Client: The target is L-dopachrome isomerase from Methylacidiphilum: MPYLSIETNVSLTEREQKELVEAASRFIVEKMNKPQAYTMVSWAGVKRILFAGNEEPAAFVELRAINLPLERCGEFSREICSLLEKHCGIKAERVFINFSDVSAKLWGYNRTTFG

The starting antibody Fv, numbered sequentially along each chain: VH: QVQLQQSGADLVRPGASVKLSCTASGFSITGNEMHWVKQRPEQGLEWIGRIIAKLDSIKYAPKFQDKATLTADTSSNTAYLQLSSLTSEDTAVYYCGRPFPDASWGQGTTLTVSS VL: DIVMTQSQKLMSTSVGDRVSITCKASQIIAGFLAWYQQKPGQSPKPLIYLASHRYTGVPDRFTGSGSGTDFTLTINNVQSDDLADYFCLQEDNVPLTFGAGTKLELK

Co-folded model of the target and the binder:
Amino acid sequence: MPYLSIETNVSLTEREQKELVEAASRFIVEKMNKPQAYTMVSWAGVKRILFAGNEEPAAFVELRAINLPLERCGEFSREICSLLEKHCGIKAERVFINFSDVSAKLWGYNRTTFG
Amino acid sequence: QVQLQQSGADLVRPGASVKLSCTASGFSITGNEMHWVKQRPEQGLEWIGRIIAKLDSIKYAPKFQDKATLTADTSSNTAYLQLSSLTSEDTAVYYCGRPFPDASWGQGTTLTVSS
Amino acid sequence: DIVMTQSQKLMSTSVGDRVSITCKASQIIAGFLAWYQQKPGQSPKPLIYLASHRYTGVPDRFTGSGSGTDFTLTINNVQSDDLADYFCLQEDNVPLTFGAGTKLELK
Repeated sequence: MPYLSIETNVSLTEREQKELVEAASRFIVEKMNKPQAYTMVSWAGVKRILFAGNEEPAAFVELRAINLPLERCGEFSREICSLLEKHCGIKAERVFINFSDVSAKLWGYNRTTFG
Repeated sequence: QVQLQQSGADLVRPGASVKLSCTASGFSITGNEMHWVKQRPEQGLEWIGRIIAKLDSIKYAPKFQDKATLTADTSSNTAYLQLSSLTSEDTAVYYCGRPFPDASWGQGTTLTVSS
Repeated sequence: DIVMTQSQKLMSTSVGDRVSITCKASQIIAGFLAWYQQKPGQSPKPLIYLASHRYTGVPDRFTGSGSGTDFTLTINNVQSDDLADYFCLQEDNVPLTFGAGTKLELK
């Protein structure tokens, strides 16, 4: 059950936001082999971000999943960084990604949990 | 009411190709995962692949990578399974389905490959 | 690929009995397990999603349980209409994979 959210200080048009969300969804369904039906990607909007003492383009990404393959997070980090460079012009060195492996019992859905 | 109407039974010769259709009503295939499975007599079900038209995303099981081609025509709300280089091993019932979020499957198409 | 094993290929039962059909995954799939019923000449009918949730119209005598790798479909008070093939499907990862099925027949 993946959830990916993107915060950045880079403004995107509505079309660019749609393209980014769809590209991130495509990454999840193709690279993580997860069903689309339980995948959520969110454009979390434009934030003021101070990173390393400056406001140059930056992003914070959260990727939460049930059964997250921890050994593959380096691969996922590279894919997410490529996505943000292509769609937002953000350098990989200014991207933080937080990966979370979540217990199915802690993930609510449809008035119940996945556990 | 969600329904998936599949094309009728087909009898074909070895070496030919066939294109099976699956027309949805009650939902749009554009944003849904459309899946195909194969069932031979007294054998289990085999997953062939899935297509997500909105994401331009197609996945195949390795066994079917060089056998099957999945396409969709969103204007007619129809998914297609093309099978190439037919052999007797392709004789089966083929089902299309939307297993998520609320599972629905077509009635099946019987394909017979015979000299 | 995740291998789904249904060790019981054939089960004989009587009307009114309680039957349990098992399914084991080759790796942890949490609760991403569905159960299907299939009668000869018919398409698979969905019974259970997310290991334990009945689809609308599925009788209460069908219950699903388990998480992780070990899953069970229990049929209480078996009816003659319940005589069919039953198979599990893992929905955690593509390729989606099916169990080989368990045939339920009358003694």

Consultant: Every structure and binding verdict here is predicted, not measured.

Client: Is heavy-chain Ser57→Tyr/light-chain Ala30→Tyr bad news for binding? Ser57 hydrogen-bonds to target Glu30, while Ala30 grazes target Ile66, Asn67 and Ala104.

Consultant: Yes, predicted binding suffers greatly, so the starting design remains the baseline. No reliable complex emerges. Tyrosine may be too bulky for serine's place, but either substitution could be responsible.

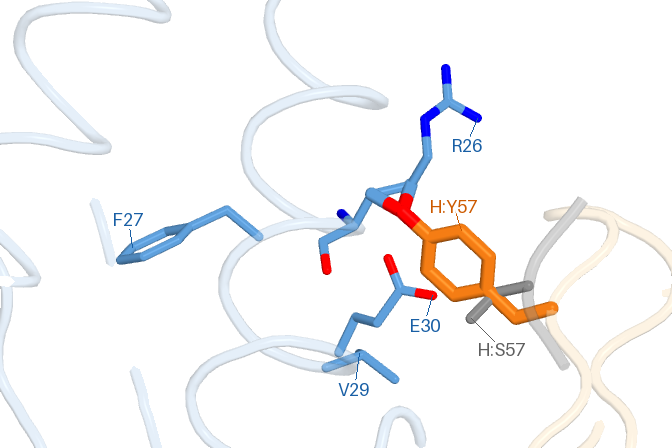
Heavy-chain Ser57→Tyr near target Arg26 and Glu30, with the old side chain gray, the new one orange and target residues blue. Only one of the repeated predictions is pictured each time, with dashes for its possible hydrogen bonds; only those that persist from model to model count as bonds in the text.

Client: Does heavy-chain Phe100→Ile/light-chain Phe32→Tyr weaken the hold? Phe100 rests against target Pro35, Ala37 and Tyr38, and Phe32 against target Met1, Ile66 and Phe114.

Consultant: No, the modelled hold is about the same, and the baseline stays. Ile100 keeps the same partners, suggesting that a ring is unnecessary there. Tyr32 trades target Ile66 for Tyr38, while light-chain Ala30 picks up Ile66.

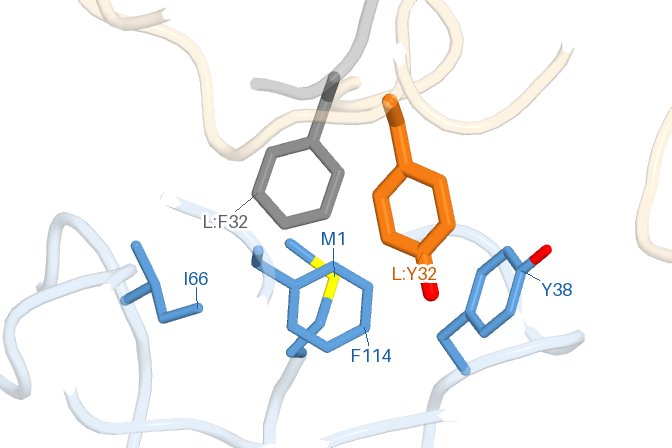
Light-chain Phe32→Tyr among target Met1, Tyr38, Ile66 and Phe114.

Client: Would binding be better or worse after heavy-chain Gly31→Ser/Ile52→Arg? Gly31's backbone hydrogen-bonds to target Gln36, and Ile52 touches target Val29 and Gln36.

Consultant: Far worse, the prediction says, with no dependable binding arrangement. A long, charged arginine may not fit isoleucine's place, or the loop may need glycine's flexibility.

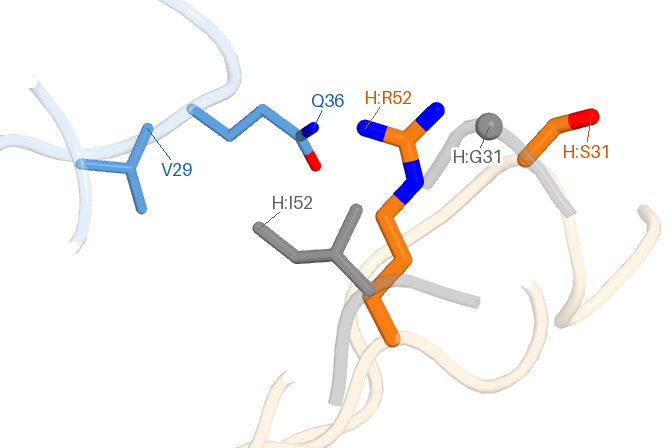
Heavy-chain Gly31→Ser/Ile52→Arg beside target Val29 and Gln36.

Client: Characterise the outcome of heavy-chain Leu55→Glu/light-chain Asn93→Gln. Leu55 lies against target Glu22 and Ser25, its backbone bonding to target Arg26; Asn93 touches target Asn33.

Consultant: Impaired binding is predicted. Glu55 forms a salt bridge with target Arg26 but sits near target Glu22, where repulsion may outweigh that gain. Gln93 keeps the existing contact.

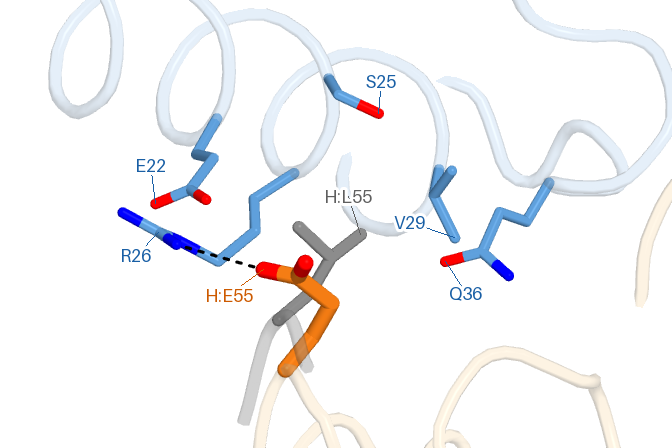
Heavy-chain Leu55→Glu near target Glu22, Ser25 and Arg26.

Client: How does heavy-chain Lys54→Arg/light-chain Phe32→Ile compare with the baseline? Lys54 only brushes target Glu22, and Phe32 meets target Met1, Ile66 and Phe114.

Consultant: It has better predicted affinity and becomes the baseline. Arg54 remains peripheral, while Ile32 contacts target Met1, Tyr38 and Phe114. Tyrosine reaches those same partners, so a compact, branched shape may fit better, though neither substitution is tested alone.

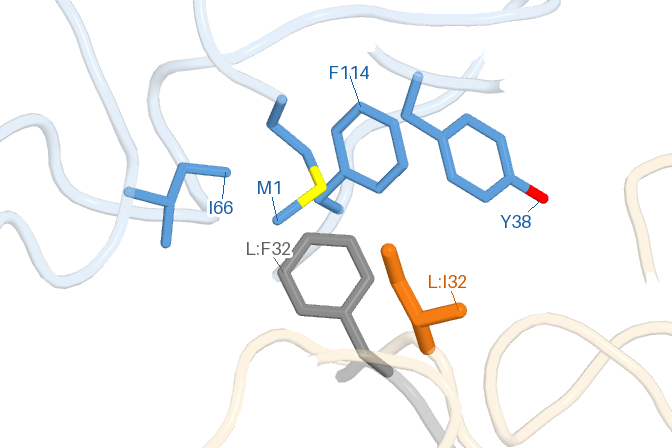
Light-chain Phe32→Ile among target Met1, Tyr38, Ile66 and Phe114.

Client: Is heavy-chain Glu33→Met/Lys59→His bad news? Glu33 touches target Pro35 and hydrogen-bonds to target Gln36's backbone; Lys59 bonds to the target's Asn33 and Glu30 backbone.

Consultant: Yes, computed binding suffers badly, leaving no trustworthy pose. Methionine cannot replace glutamate as a strong hydrogen-bond acceptor, and histidine lacks lysine's reach, so two polar anchors may fail together.

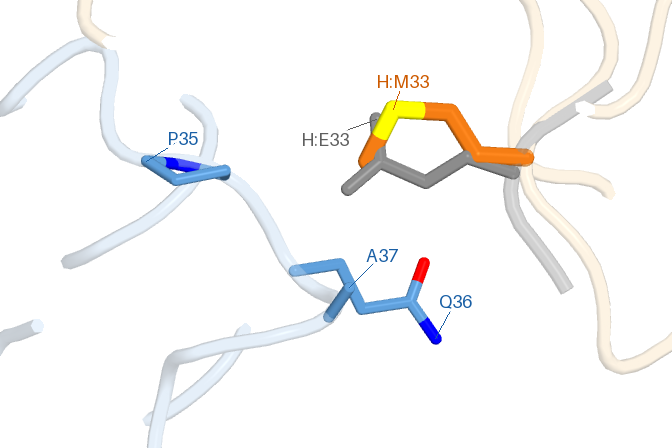
Heavy-chain Glu33→Met beside target Pro35, Gln36 and Ala37.

Client: Does light-chain Asp92→Glu/Val94→Thr loosen the hold? Asp92 forms a salt bridge with target Lys34, and Val94 leans on target Asn33, their backbones hydrogen-bonded.

Consultant: No, the predicted hold becomes firmer, and both substitutions join the baseline. Glu92 keeps the bridge, touches target Met1 and hydrogen-bonds to target Asn67. Thr94 keeps just the backbone bond. Glutamate's extra reach is a plausible explanation, although threonine may contribute.

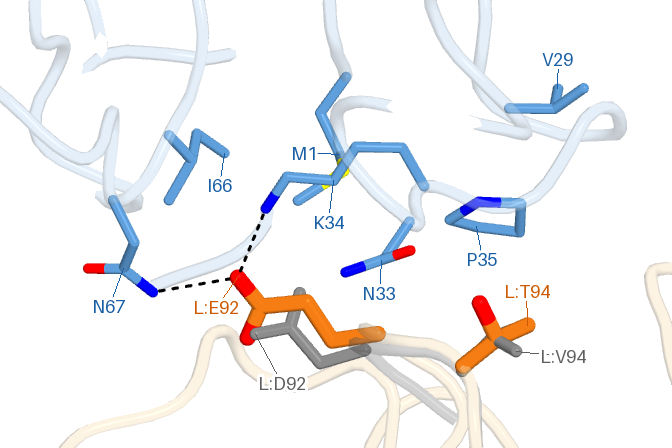
Light-chain Asp92→Glu/Val94→Thr near target Met1, Asn33, Lys34 and Asn67.

Client: Better or worse after heavy-chain Ala103→Asp/light-chain Gly31→Gln? Ala103 has no persistent target contact, and Gly31 bonds backbone to backbone with target Phe114.

Consultant: Better, as modelled, so this variant is now the baseline. Gln31 keeps that bond and settles against target Phe114 and Gly115, which may help. Heavy-chain Ile52 and Phe100 lose target Val29 and Pro35, respectively. Asp103 makes no lasting contact, so any contribution from it is unexplained.

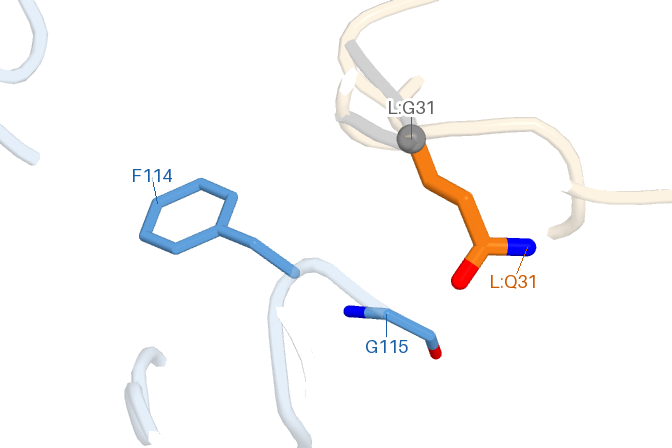
Light-chain Gly31→Gln beside target Phe114 and Gly115.

Client: Characterise light-chain Leu50→Tyr/His53→Ala. Leu50 sits against target Tyr109 and Phe114, while His53 skims target Thr112.

Consultant: Predicted binding is impaired. Tyr50 keeps target Tyr109 but exchanges Phe114 for Tyr38, and Ala53 has no stable partner. Leucine may fit this aromatic patch better than another ring does.

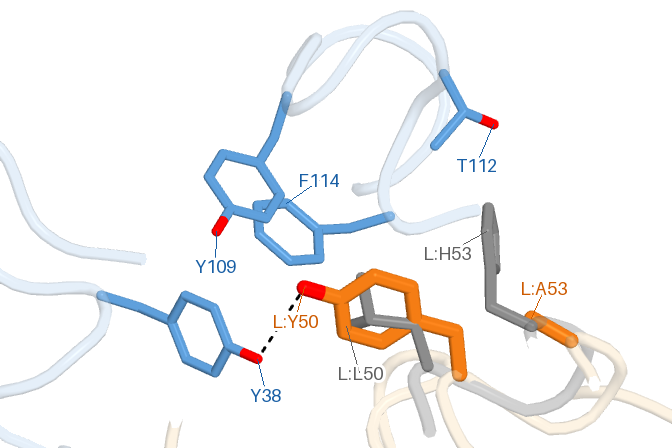
Light-chain Leu50→Tyr/His53→Ala near target Tyr38, Tyr109, Thr112 and Phe114.

Client: How does heavy-chain Leu55→Met/light-chain Gln31→Leu compare? Leu55's side chain meets target Glu22 and Ser25, and Gln31's meets target Phe114 and Gly115.

Consultant: It falls short of the baseline in computed affinity. Met55 leaves target Glu22 and spreads over Ser25, Arg26, Val29 and Gln36, while Leu31 preserves glutamine's contacts. The contacts do not readily explain the decline.

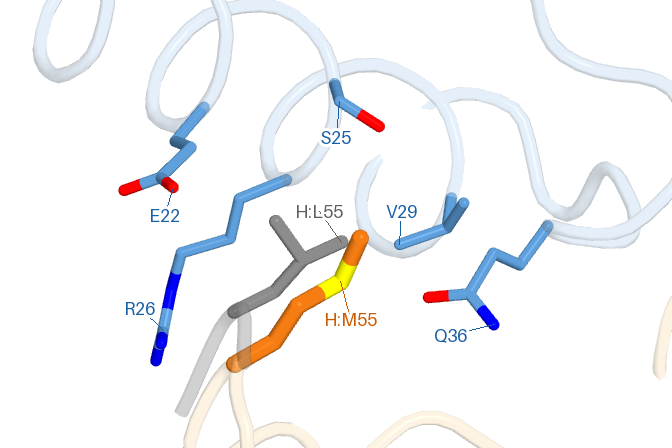
Heavy-chain Leu55→Met among target Glu22, Ser25, Arg26, Val29 and Gln36.

Client: Is heavy-chain Asn32→Arg/light-chain Asn93→Asp bad news? Asn32 grazes target Gln36, and Asn93 now only brushes target Met32, Asn33 and Lys34.

Consultant: Yes, binding is expected to suffer. Asp93 gains a salt bridge to target Lys34, and Arg32 stays marginal. However, heavy-chain Lys59 loses its bond to target Glu30, and heavy-chain Phe100 loses target Ala37. Those losses may outweigh the bridge.

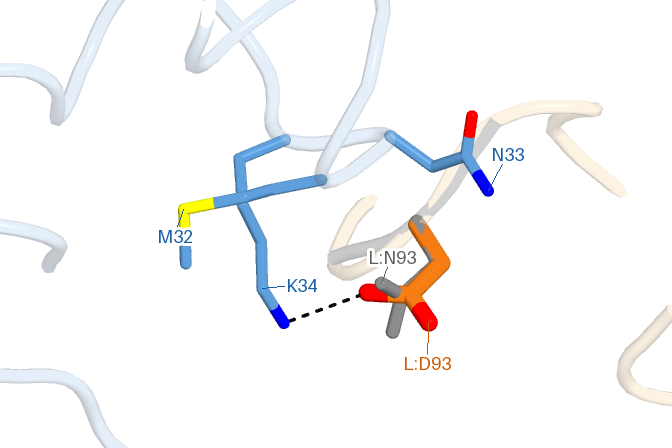
Light-chain Asn93→Asp beside target Met32, Asn33 and Lys34.

Client: Does light-chain Ala30→Tyr/Glu92→Ile reduce the hold? Ala30 skims the target around Ile66, while Glu92 engages target Met1, Lys34 and Asn67.

Consultant: Yes, the modelled hold is reduced. Tyr30 lies against target Ile66, Asn67 and Ala104, but Ile92 makes neither the salt bridge nor the hydrogen bond. Light-chain Gln31 also loses its bond to target Phe114. The added packing probably cannot repay these polar losses.

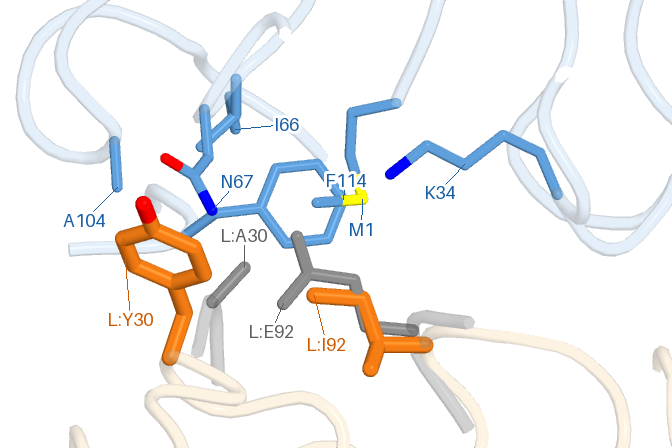
Light-chain Ala30→Tyr/Glu92→Ile near target Met1, Lys34, Ile66, Asn67 and Ala104.

Client: Better or worse after heavy-chain Asp56→Asn/Lys59→His? Asp56 lightly touches target Arg26 and Glu30, and Lys59 hydrogen-bonds to target Glu30 and Asn33.

Consultant: Worse, by prediction. Asn56's backbone bonds to target Arg26, but His59 merely rests on target Asn33. Losing both of lysine's hydrogen bonds is the likely cost, consistent with the earlier variant containing His59.

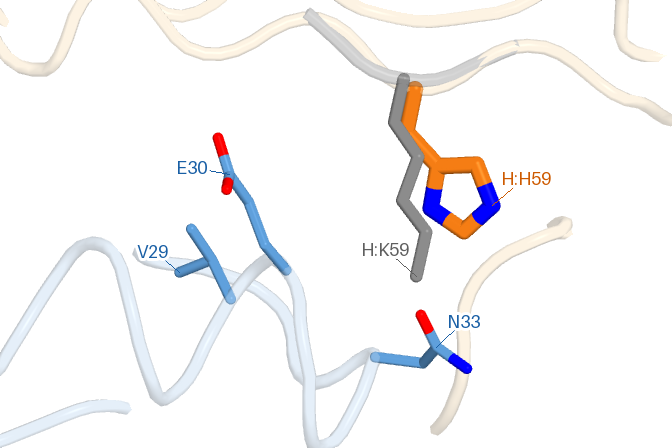
Heavy-chain Lys59→His near target Val29, Glu30 and Asn33.

Client: Characterise heavy-chain Leu55→Trp/light-chain Gln31→Phe. Leu55 sits on the target helix at Glu22 and Ser25, and Gln31 at the target's terminal Phe114 and Gly115.

Consultant: Impaired binding is expected. Trp55 hydrogen-bonds to target Glu22 and covers more helix, but heavy-chain Ile52 loses target Gln36, and Phe31 lacks the backbone bond to target Phe114. The large rings may displace useful interactions.

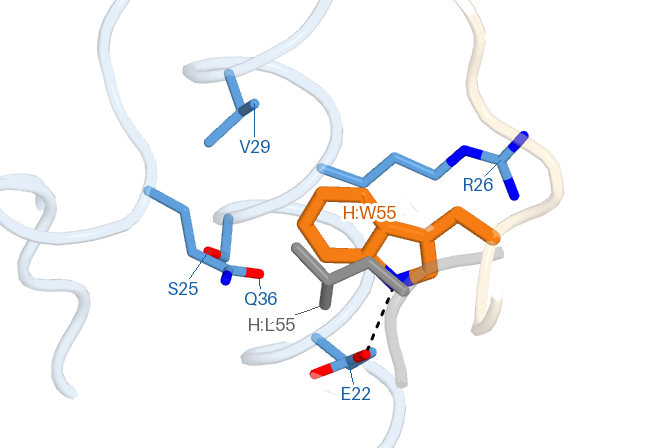
Heavy-chain Leu55→Trp beside target Glu22, Ser25, Arg26 and Val29.

Client: How does heavy-chain Leu55→Phe/light-chain Gln31→Gly compare, starting from those same helix and terminal contacts?

Consultant: Its predicted affinity falls below the baseline's. Phe55 touches target Ser25 and Arg26 but leaves Glu22. Gly31 keeps the backbone bond but gives up the packing against target Phe114 and Gly115. Either loss could matter.

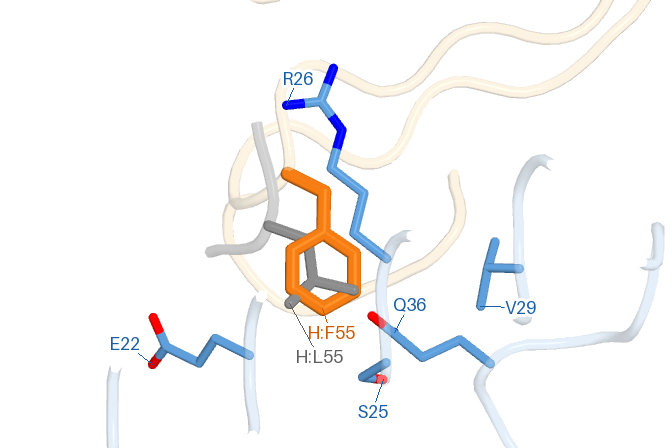
Heavy-chain Leu55→Phe near target Glu22, Ser25 and Arg26.

Client: Is light-chain Gln31→Asp/His53→Thr bad news? Gln31 contacts target Phe114 and Gly115, while His53 just reaches target Thr112.

Consultant: No, the prediction is roughly neutral, and the baseline stays. Asp31 preserves both the packing and the backbone bond. Thr53 has no consistent contact, suggesting that histidine matters little there and that light-chain Leu50→Tyr is the likelier problem in its earlier pairing.

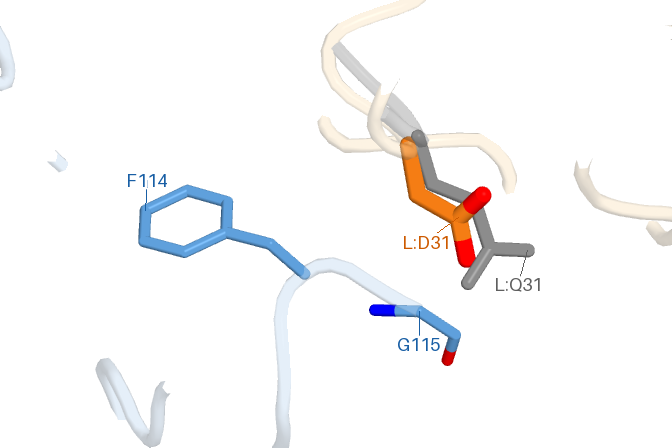
Light-chain Gln31→Asp beside target Phe114 and Gly115.

Client: Which design comes out best overall?

Consultant: The one carrying heavy-chain Lys54→Arg/Ala103→Asp and light-chain Gly31→Gln/Phe32→Ile/Asp92→Glu/Val94→Thr. Its predicted binding is far better than the starting design's, and its interface is confidently modelled: VH: QVQLQQSGADLVRPGASVKLSCTASGFSITGNEMHWVKQRPEQGLEWIGRIIARLDSIKYAPKFQDKATLTADTSSNTAYLQLSSLTSEDTAVYYCGRPFPDDSWGQGTTLTVSS VL: DIVMTQSQKLMSTSVGDRVSITCKASQIIAQILAWYQQKPGQSPKPLIYLASHRYTGVPDRFTGSGSGTDFTLTINNVQSDDLADYFCLQEENTPLTFGAGTKLELK

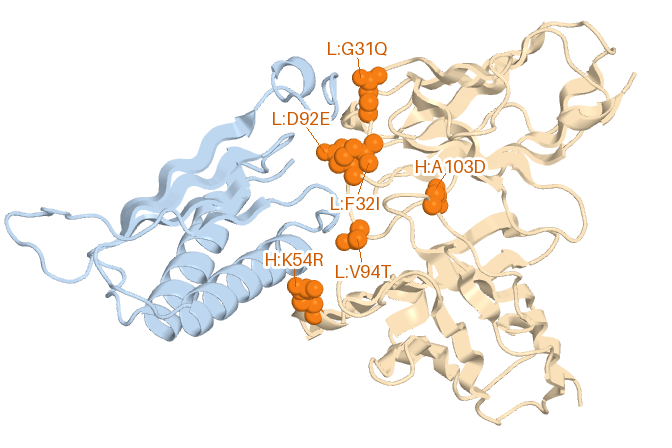
The whole final complex, with the target pale blue, the binder pale orange and side chains that differ from the start as orange spheres.

Client: What does this target want from a binder?

Consultant: On the heavy chain, the predictions favor keeping the polar anchors: Gly31 and Glu33 at target Gln36, a small Ser57 at target Glu30, and a long Lys59 spanning target Glu30 and Asn33. Beside them, they favor medium aliphatic residues at 52 and 55, and a hydrophobic residue at 100 against target Ala37 and Tyr38.

On the light chain, they favor aliphatic Ile32 and Leu50 around target Phe114, and a polar residue at 31 that lies against the target's end while keeping its backbone bond. Position 92 suits an acid long enough to reach both target Lys34 and Asn67, with the backbone of 94 bonded to target Asn33.

They argue against acid or extra bulk at heavy-chain 55, large replacements at heavy-chain 52 and 57, and trading polar anchors for hydrophobic contact. Because the substitutions come in pairs, these preferences are inferences, but the predictions tend to favor added contacts only where the existing anchors survive.